User: The target is Na+/H+ antiporter subunit E from Bacteroidota: MTNQLFTNIMLTLIWVMLSGNTSIPNFGFGFALGFVILYLTVRGIDNRRYFYRVPRMIRFILRYIYEMLKANLQVARSILMRRMDVAPAIIKYPLEAKTDFEITMLSNIISLTPGTLVMDISDDKKVMYIHTLYYKDKDSFIKYIRLNLEIKLLEVIR

My starting minibinder is: SKKIMKKHLKEQSKLAKKMYKAIQKVIKEADDDDDDDYFATKIKILLIDHKYKKKMQKKMVEFFAEMAEEAASQ

This is the structural model for those sequences.
């Protein structure tokens, strides 16, 4: 399972490097191409877990794109308001993710999301320090990250 | 693979701190020089966010390449 996923990701990166295009659609095309190649290549082997996980991953990616679109609309509305509604804060986020892989993937997702950025992770890996540009309150921010990003990511990985 | 993930998280944190400092500088300058409209300040912040997010994208590609190479060699 893990080797097939990394192989598909490697094929995606090879495609991106060969095409010279780092756009998100090109990553998506490379991943789809790698998925088809792996399906055709490893079809008699331990392929059922990988092919069940990929639809869940695709649903997660589509949900994530939706959340990114909402975040971009918030940024656009902030610009149009012509007043300073930027309220930067660093929030101490309690992690439910346990493994290094889970934490690393969550950090990647948060840092790519407009307006949010992972500043640091505690040495005991129980807390993640997240910077946000549009802070309203701690509980709403934590709930947003947990329900829309962390839990959804863990459903794909686990 | 733990070494690869630890290296990636450290590099990501380093970029995040640079981005934070750049954003704080722009905010402080806007507060000190109250003749700028908020539009210019917000655009500067968005450009900084975009710049560092592209750098983080590059680091993420490198991370996945290293992880995939390690998996292939086992």

How does it sit?

Expert: Nothing here is measured in a lab: structures and outcomes are all computed predictions. The binder uses two helices. The first runs from the target's Phe101 and Thr104 along the strand carrying Leu117 and Met119. The second reaches from the target's Met84 loop past Ile79 and Leu112 to Phe6.

User: Should I order H8Y/Q12H/A16S/M67I? Does it bind better or worse than the start, our reference?

Expert: Worse; predicted binding drops. Binder residue 12 trades hydrogen bonds to target Ser107 and Asn108 for one to Ser111, and the binder's Met5 leaves target Thr104. New Ser16 bonds to the target's Val118 backbone, but burying its hydroxyl may carry a cost.

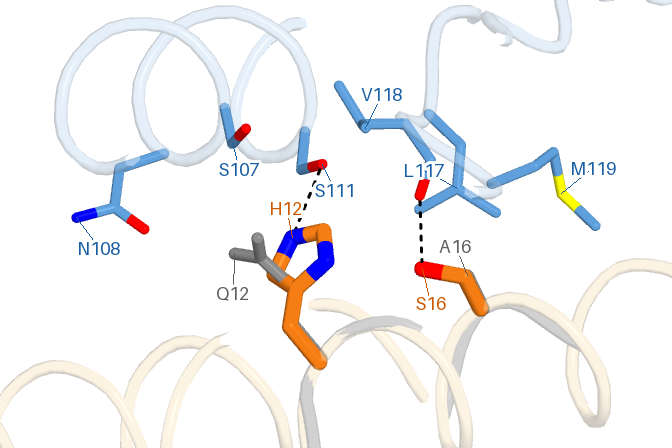
Q12H and A16S near target Ser107, Asn108, Ser111 and Val118, with old side chains gray, new ones orange and target residues blue. The close-ups each come from a single predicted structure, whose polar contacts are dashed; the text counts only contacts that most of the models share.

User: Is Q12L/M19Q/L46F a downgrade?

Expert: No, a predicted upgrade, and the new reference. Binder Phe46 keeps leucine's contacts with target Val75 and Ile79, perhaps covering that greasy patch more fully. Gln19 still meets target Leu117, while Leu12 gives up glutamine's hydrogen bonds. No single change can claim the gain.

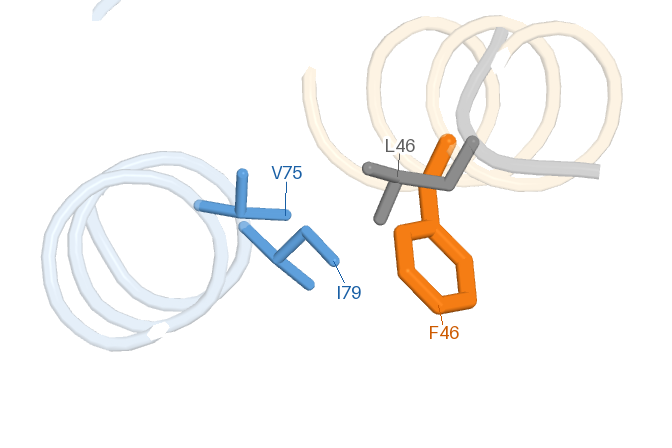
L46F beside target Val75 and Ile79.

User: Can H8W/K42I/A72K out-bind the reference?

Expert: No, it is predicted to fall far short, with no reliable bound structure. In the reference, binder His8 hydrogen-bonds to target Asn108, while Lys42 bonds to the target's loop backbone and pairs with Asp85. Isoleucine can do neither of lysine's jobs, which may contribute.

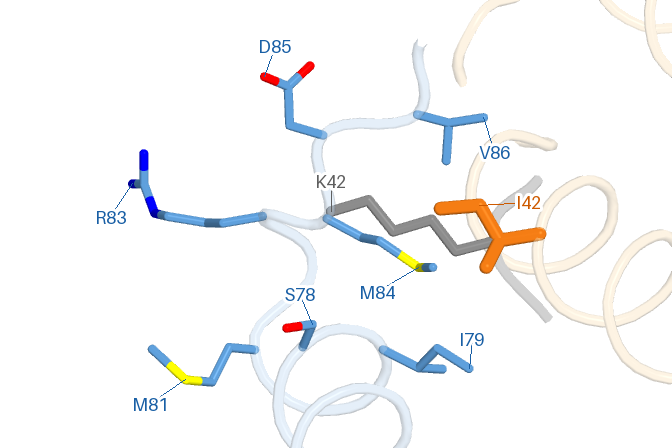
K42I with target Ser78, Arg83, Met84 and Asp85.

User: What would you expect M5Y/Q19M/I45W to do to binding?

Expert: Probably weaken it. Binder Tyr5 and Met19 keep their predecessors' partners, and Trp45 adds target Met84 and Pro88 to Val86 and Leu133. The contacts don't explain the drop; touching more need not mean fitting better.

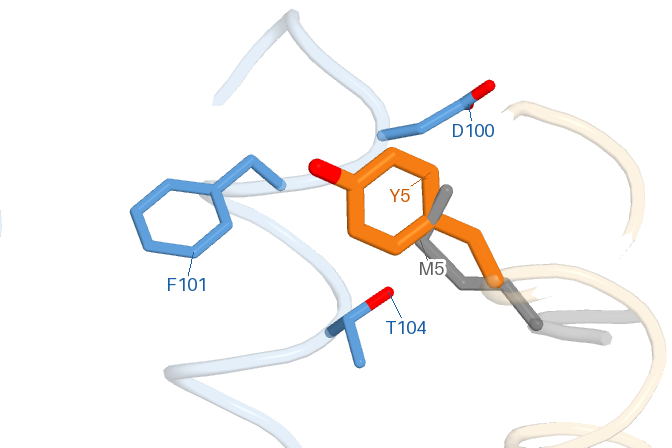
M5Y beside target Asp100, Phe101 and Thr104.

User: Is V61L/A71L/A72L deleterious?

Expert: No, it is predicted to be neutral, so the reference stays. Binder Leu61 settles against target Phe27, Leu71 keeps Phe6, and Leu72 only grazes Met10. Extra hydrophobic bulk at this end seems to buy little.

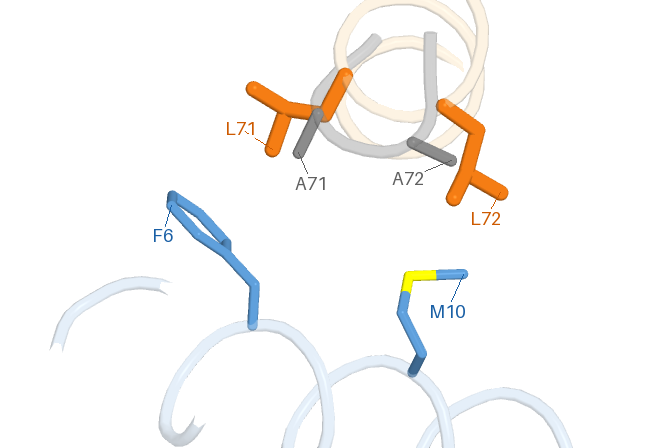
A71L and A72L near target Phe6 and Met10.

User: Does M5G/Q57R/M60Q enhance binding?

Expert: No, it sharply reduces predicted binding. Binder Gly5 loses methionine's packing against target Asp100 and Phe101, and glycine tends to loosen helices. Arg57 keeps target Leu112. Gln60 adds a bond to the target's Asn108 backbone, but may be too polar beside Leu112.

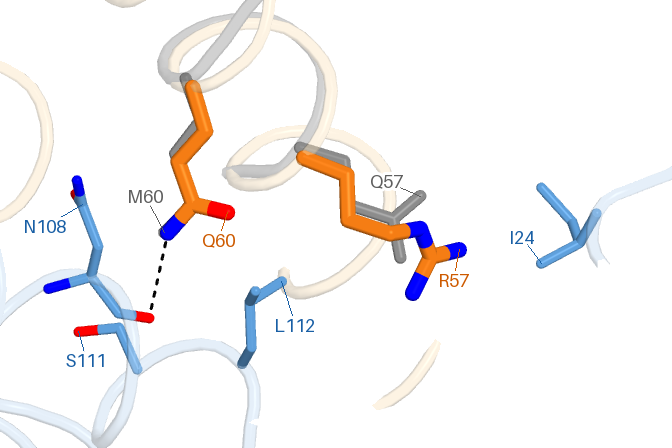
M60Q and Q57R near target Asn108 and Leu112.

User: Would S13E/A16L/A68Y be a better or worse one to order?

Expert: Far worse in the prediction, which finds no dependable placement. In the reference, binder Ser13 bonds to the target's Met119 backbone and Ala16 nestles against Leu117 and Met119. Larger side chains plausibly push the helix off this strand.

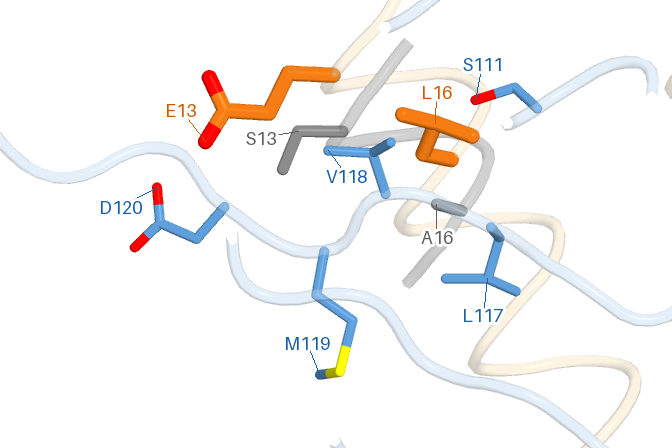
A16L and S13E by target Leu117, Val118 and Met119.

User: Should M5H/S13F/D49Y/M60F count as a downgrade?

Expert: Yes, a predicted downgrade. Binder His5 keeps methionine's partners, and the new rings at 13, 49 and 60 extend their packing. However, the serine's bond to target Met119 disappears, as do contacts from binder Ile23, Ile27 and Ile45. The added bulk may shift the helices.

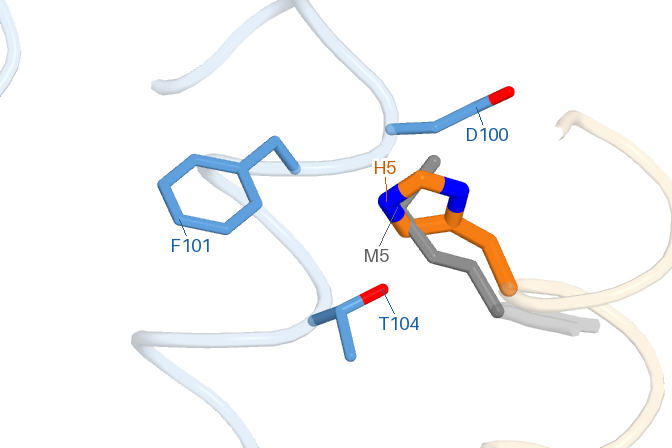
M5H beside target Asp100, Phe101 and Thr104.

User: Can Y38R/Q57K/A68N/A72F beat the reference?

Expert: No, the prediction is a tie. Binder Arg38 adds a bond to the target's Arg82 backbone and Lys57 keeps Leu112, while the binder's tail lets go of target Met10 and Phe6. These effects may cancel, or each may be small.

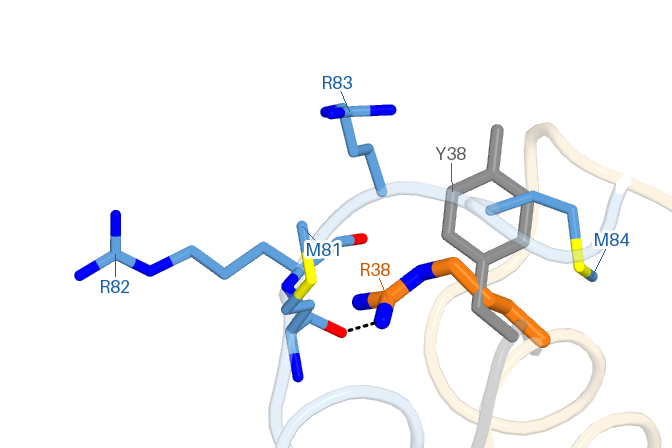
Y38R beside target Arg82, Arg83 and Met84.

User: What should Y38F/M60N/A65M/A72V do to binding?

Expert: Probably weaken it. Binder Phe38 packs much as tyrosine does, and Met65 and Val72 find no lasting partner. Asn60 loses target Leu112, a plausible cause, since asparagine is shorter and more polar than methionine.

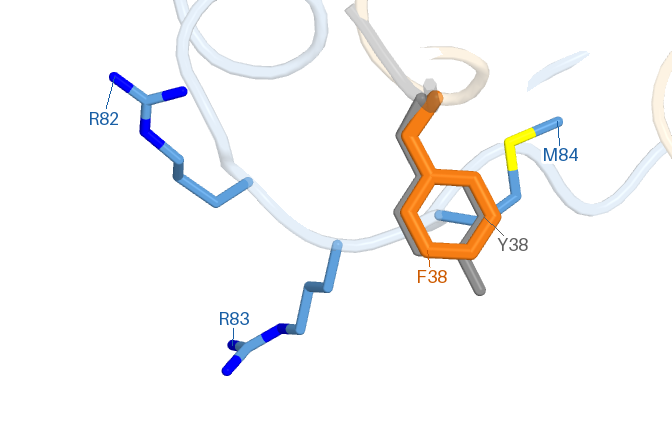
Y38F beside target Arg82, Arg83 and Met84.

User: Does Q19F/F46Y/F63E/F64A harm binding?

Expert: No, it is modelled as neutral. Binder Phe19 extends from target Leu117 to His131 and Leu133. Meanwhile Tyr46 loses target Ile79, Glu63 loosens from Thr104, and Ala64 leaves Met105. Either the new packing compensates or those contacts matter little.

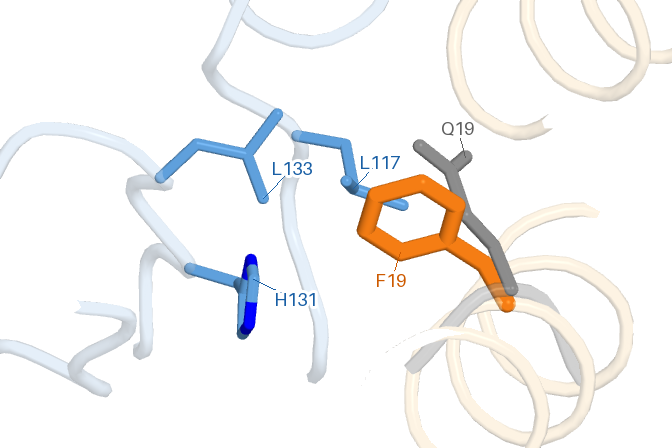
Q19F with target Leu117, His131 and Leu133.

User: Does Y20F/I43L/A65L strengthen binding?

Expert: No, predicted binding is essentially unaltered. Binder Phe20 keeps target Ile90, Met119 and His131, so tyrosine's hydroxyl looks dispensable. Leu43 drops target Ile79 while Leu65 picks up Leu13.

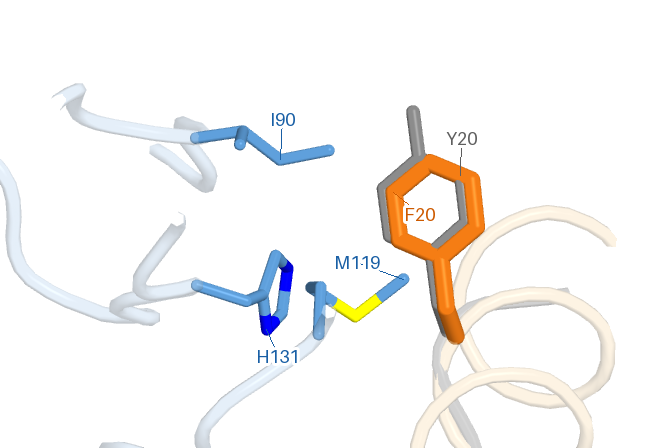
Y20F with target Ile90, Met119 and His131.

User: I'm considering ordering L9T/I45S/F64L/A68G. Better or worse?

Expert: Much worse; predicted binding drops steeply. Binder Thr9 only skims target Thr104 and Ile121, and Ser45 only skims Val86 and Leu133. Leu64 and Gly68 lose target Met105 and Met10. Smaller, polar side chains at 9 and 45 probably leave hydrophobic surface poorly covered.

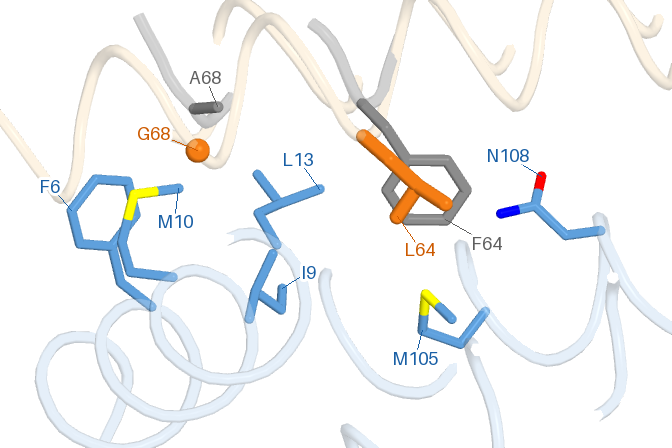
F64L and A68G near target Met10 and Met105.

User: Is L9V/A16N/D49N a step down?

Expert: Yes, a large predicted downgrade, with no trustworthy complex to inspect. Binder Val9 may fall short of target Ile121, which leucine reaches, and Asn16 brings a larger, polar group to alanine's spot against target Leu117 and Met119. Either could be responsible, and Asn49 isn't ruled out.

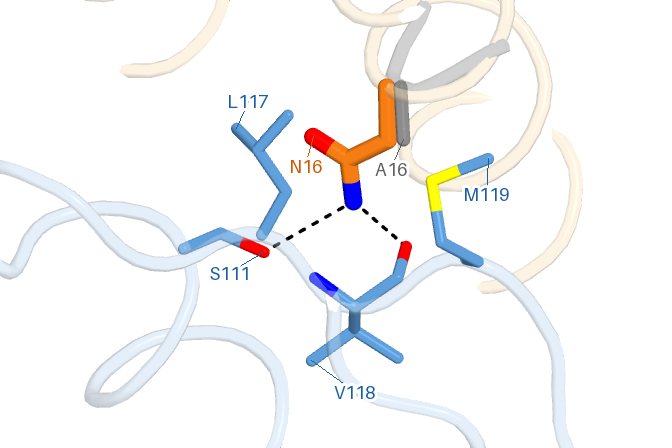
A16N by target Leu117, Val118 and Met119.

User: Can M5K/F39M/F64L out-bind the reference?

Expert: No, it is predicted to fall short. Binder Lys5 loses target Thr104 and forms no salt bridge with neighboring Asp100. Met39 retreats from target Ile79, and Leu64 from Met105. Since the earlier tie also lacks Phe64, positions 5 and 39 seem likelier causes.

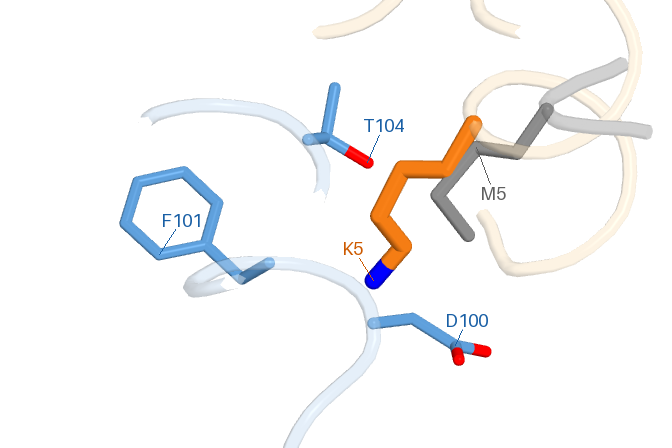
M5K beside target Asp100, Phe101 and Thr104.

User: What do you expect from A16W/Y38W/K53S/A68M?

Expert: Probably much weaker binding; no convincing bound arrangement emerges. Tryptophan likely cannot fit where binder Ala16 meets the target strand. Serine is also probably too short to replace binder Lys53, whose amine bonds to the backbone of target Ser111, Thr113 and Thr116.

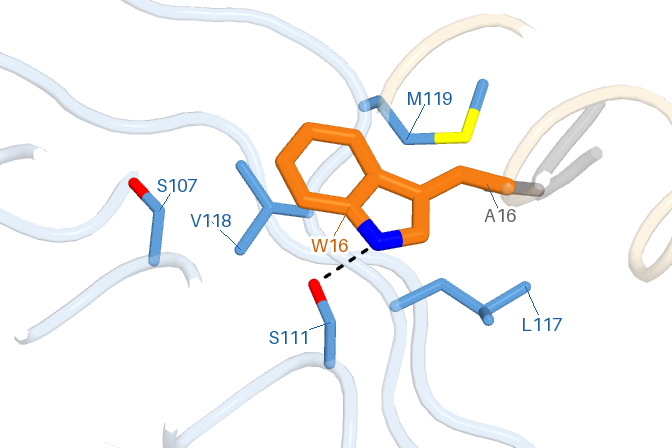
A16W near target Ser111, Leu117 and Met119.

User: Is I23V/Y38R/M56V deleterious?

Expert: No, it is predicted to be advantageous and becomes the reference. Binder Val23 adds target Pro88, Val56 adds Leu112, and Arg38 bonds to the Arg82 backbone. Binder Asp35 gains a salt bridge to target Arg82, though Lys42 loses its own to Asp85. Y38R also appears in an earlier tie, so the valines may matter, perhaps by letting the helices settle closer.

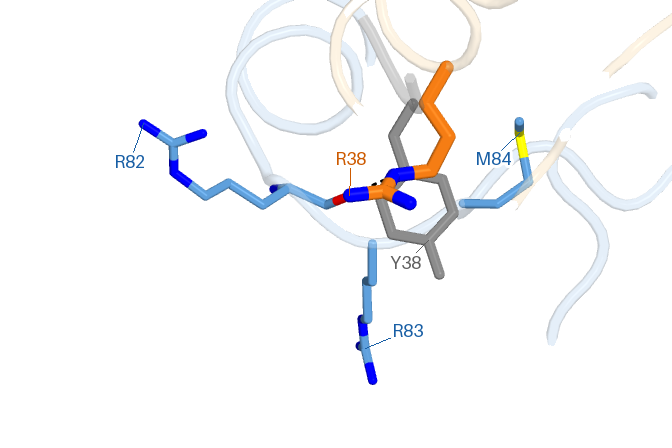
Y38R with target Arg82, Arg83 and Met84.

User: Does Y20A/K42N/H50Q/E69A enhance binding?

Expert: Yes, it enhances predicted binding and is carried forward. Binder Asn42 trades lysine's backbone bonds for one to target Met84, Gln50 newly bonds to target Asn72, and Asp36 pairs with target Arg82. Ala20 keeps only target His131, but binder Lys17 now covers Met119. Ala69 stays out of contact. The rearranged polar contacts may explain the gain.

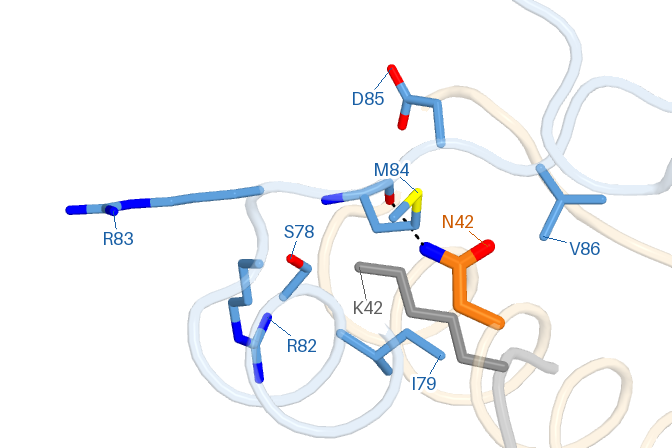
K42N with target Ile79, Met84 and Val86.

User: Which design is best overall?

Expert: That one, predicted to bind far better than the start through a confidently modelled interface. It carries Q12L/M19Q/L46F, I23V/Y38R/M56V and Y20A/K42N/H50Q/E69A: SKKIMKKHLKELSKLAKKQAKAVQKVIKEADDDDDDDRFATNIKIFLIDQKYKKKVQKKMVEFFAEMAAEAASQ

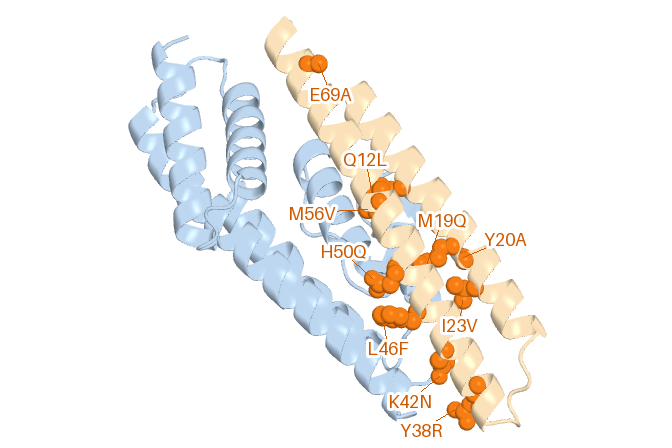
The final complex, with the target pale blue, the binder pale orange and side chains that differ from the start as orange spheres.

User: So what does this target want from a binder?

Expert: The predictions favor well-fitted hydrophobic side chains, though grouped changes make each position's role an inference. Binder Met5 and Leu9 cover target Phe101, Thr104 and Ile121, and Met60 covers Leu112. Phe39 and Phe46 meet target Ile79, while Ile45 meets Val86 and Leu133. Valines at binder 23 and 56 belong to an improved design.

Against the target's Leu117 to Met119 strand, the predictions favor small residues: binder Ser13 and Ala16. Elsewhere they favor polar groups that reach a partner. In the final model, binder His8 bonds to target Asn108, Gln50 to Asn72, and Asn42, Asp49 and Lys53 to loop backbone. Binder Asp36 and Arg38 pair with target Arg82 and Asp85.

Avoid enlarging binder 13 or 16, shrinking 9 or 45, or replacing Met5 or Met60, since every such variant is predicted to bind worse. Adding bulk to the binder's tail shows no predicted benefit.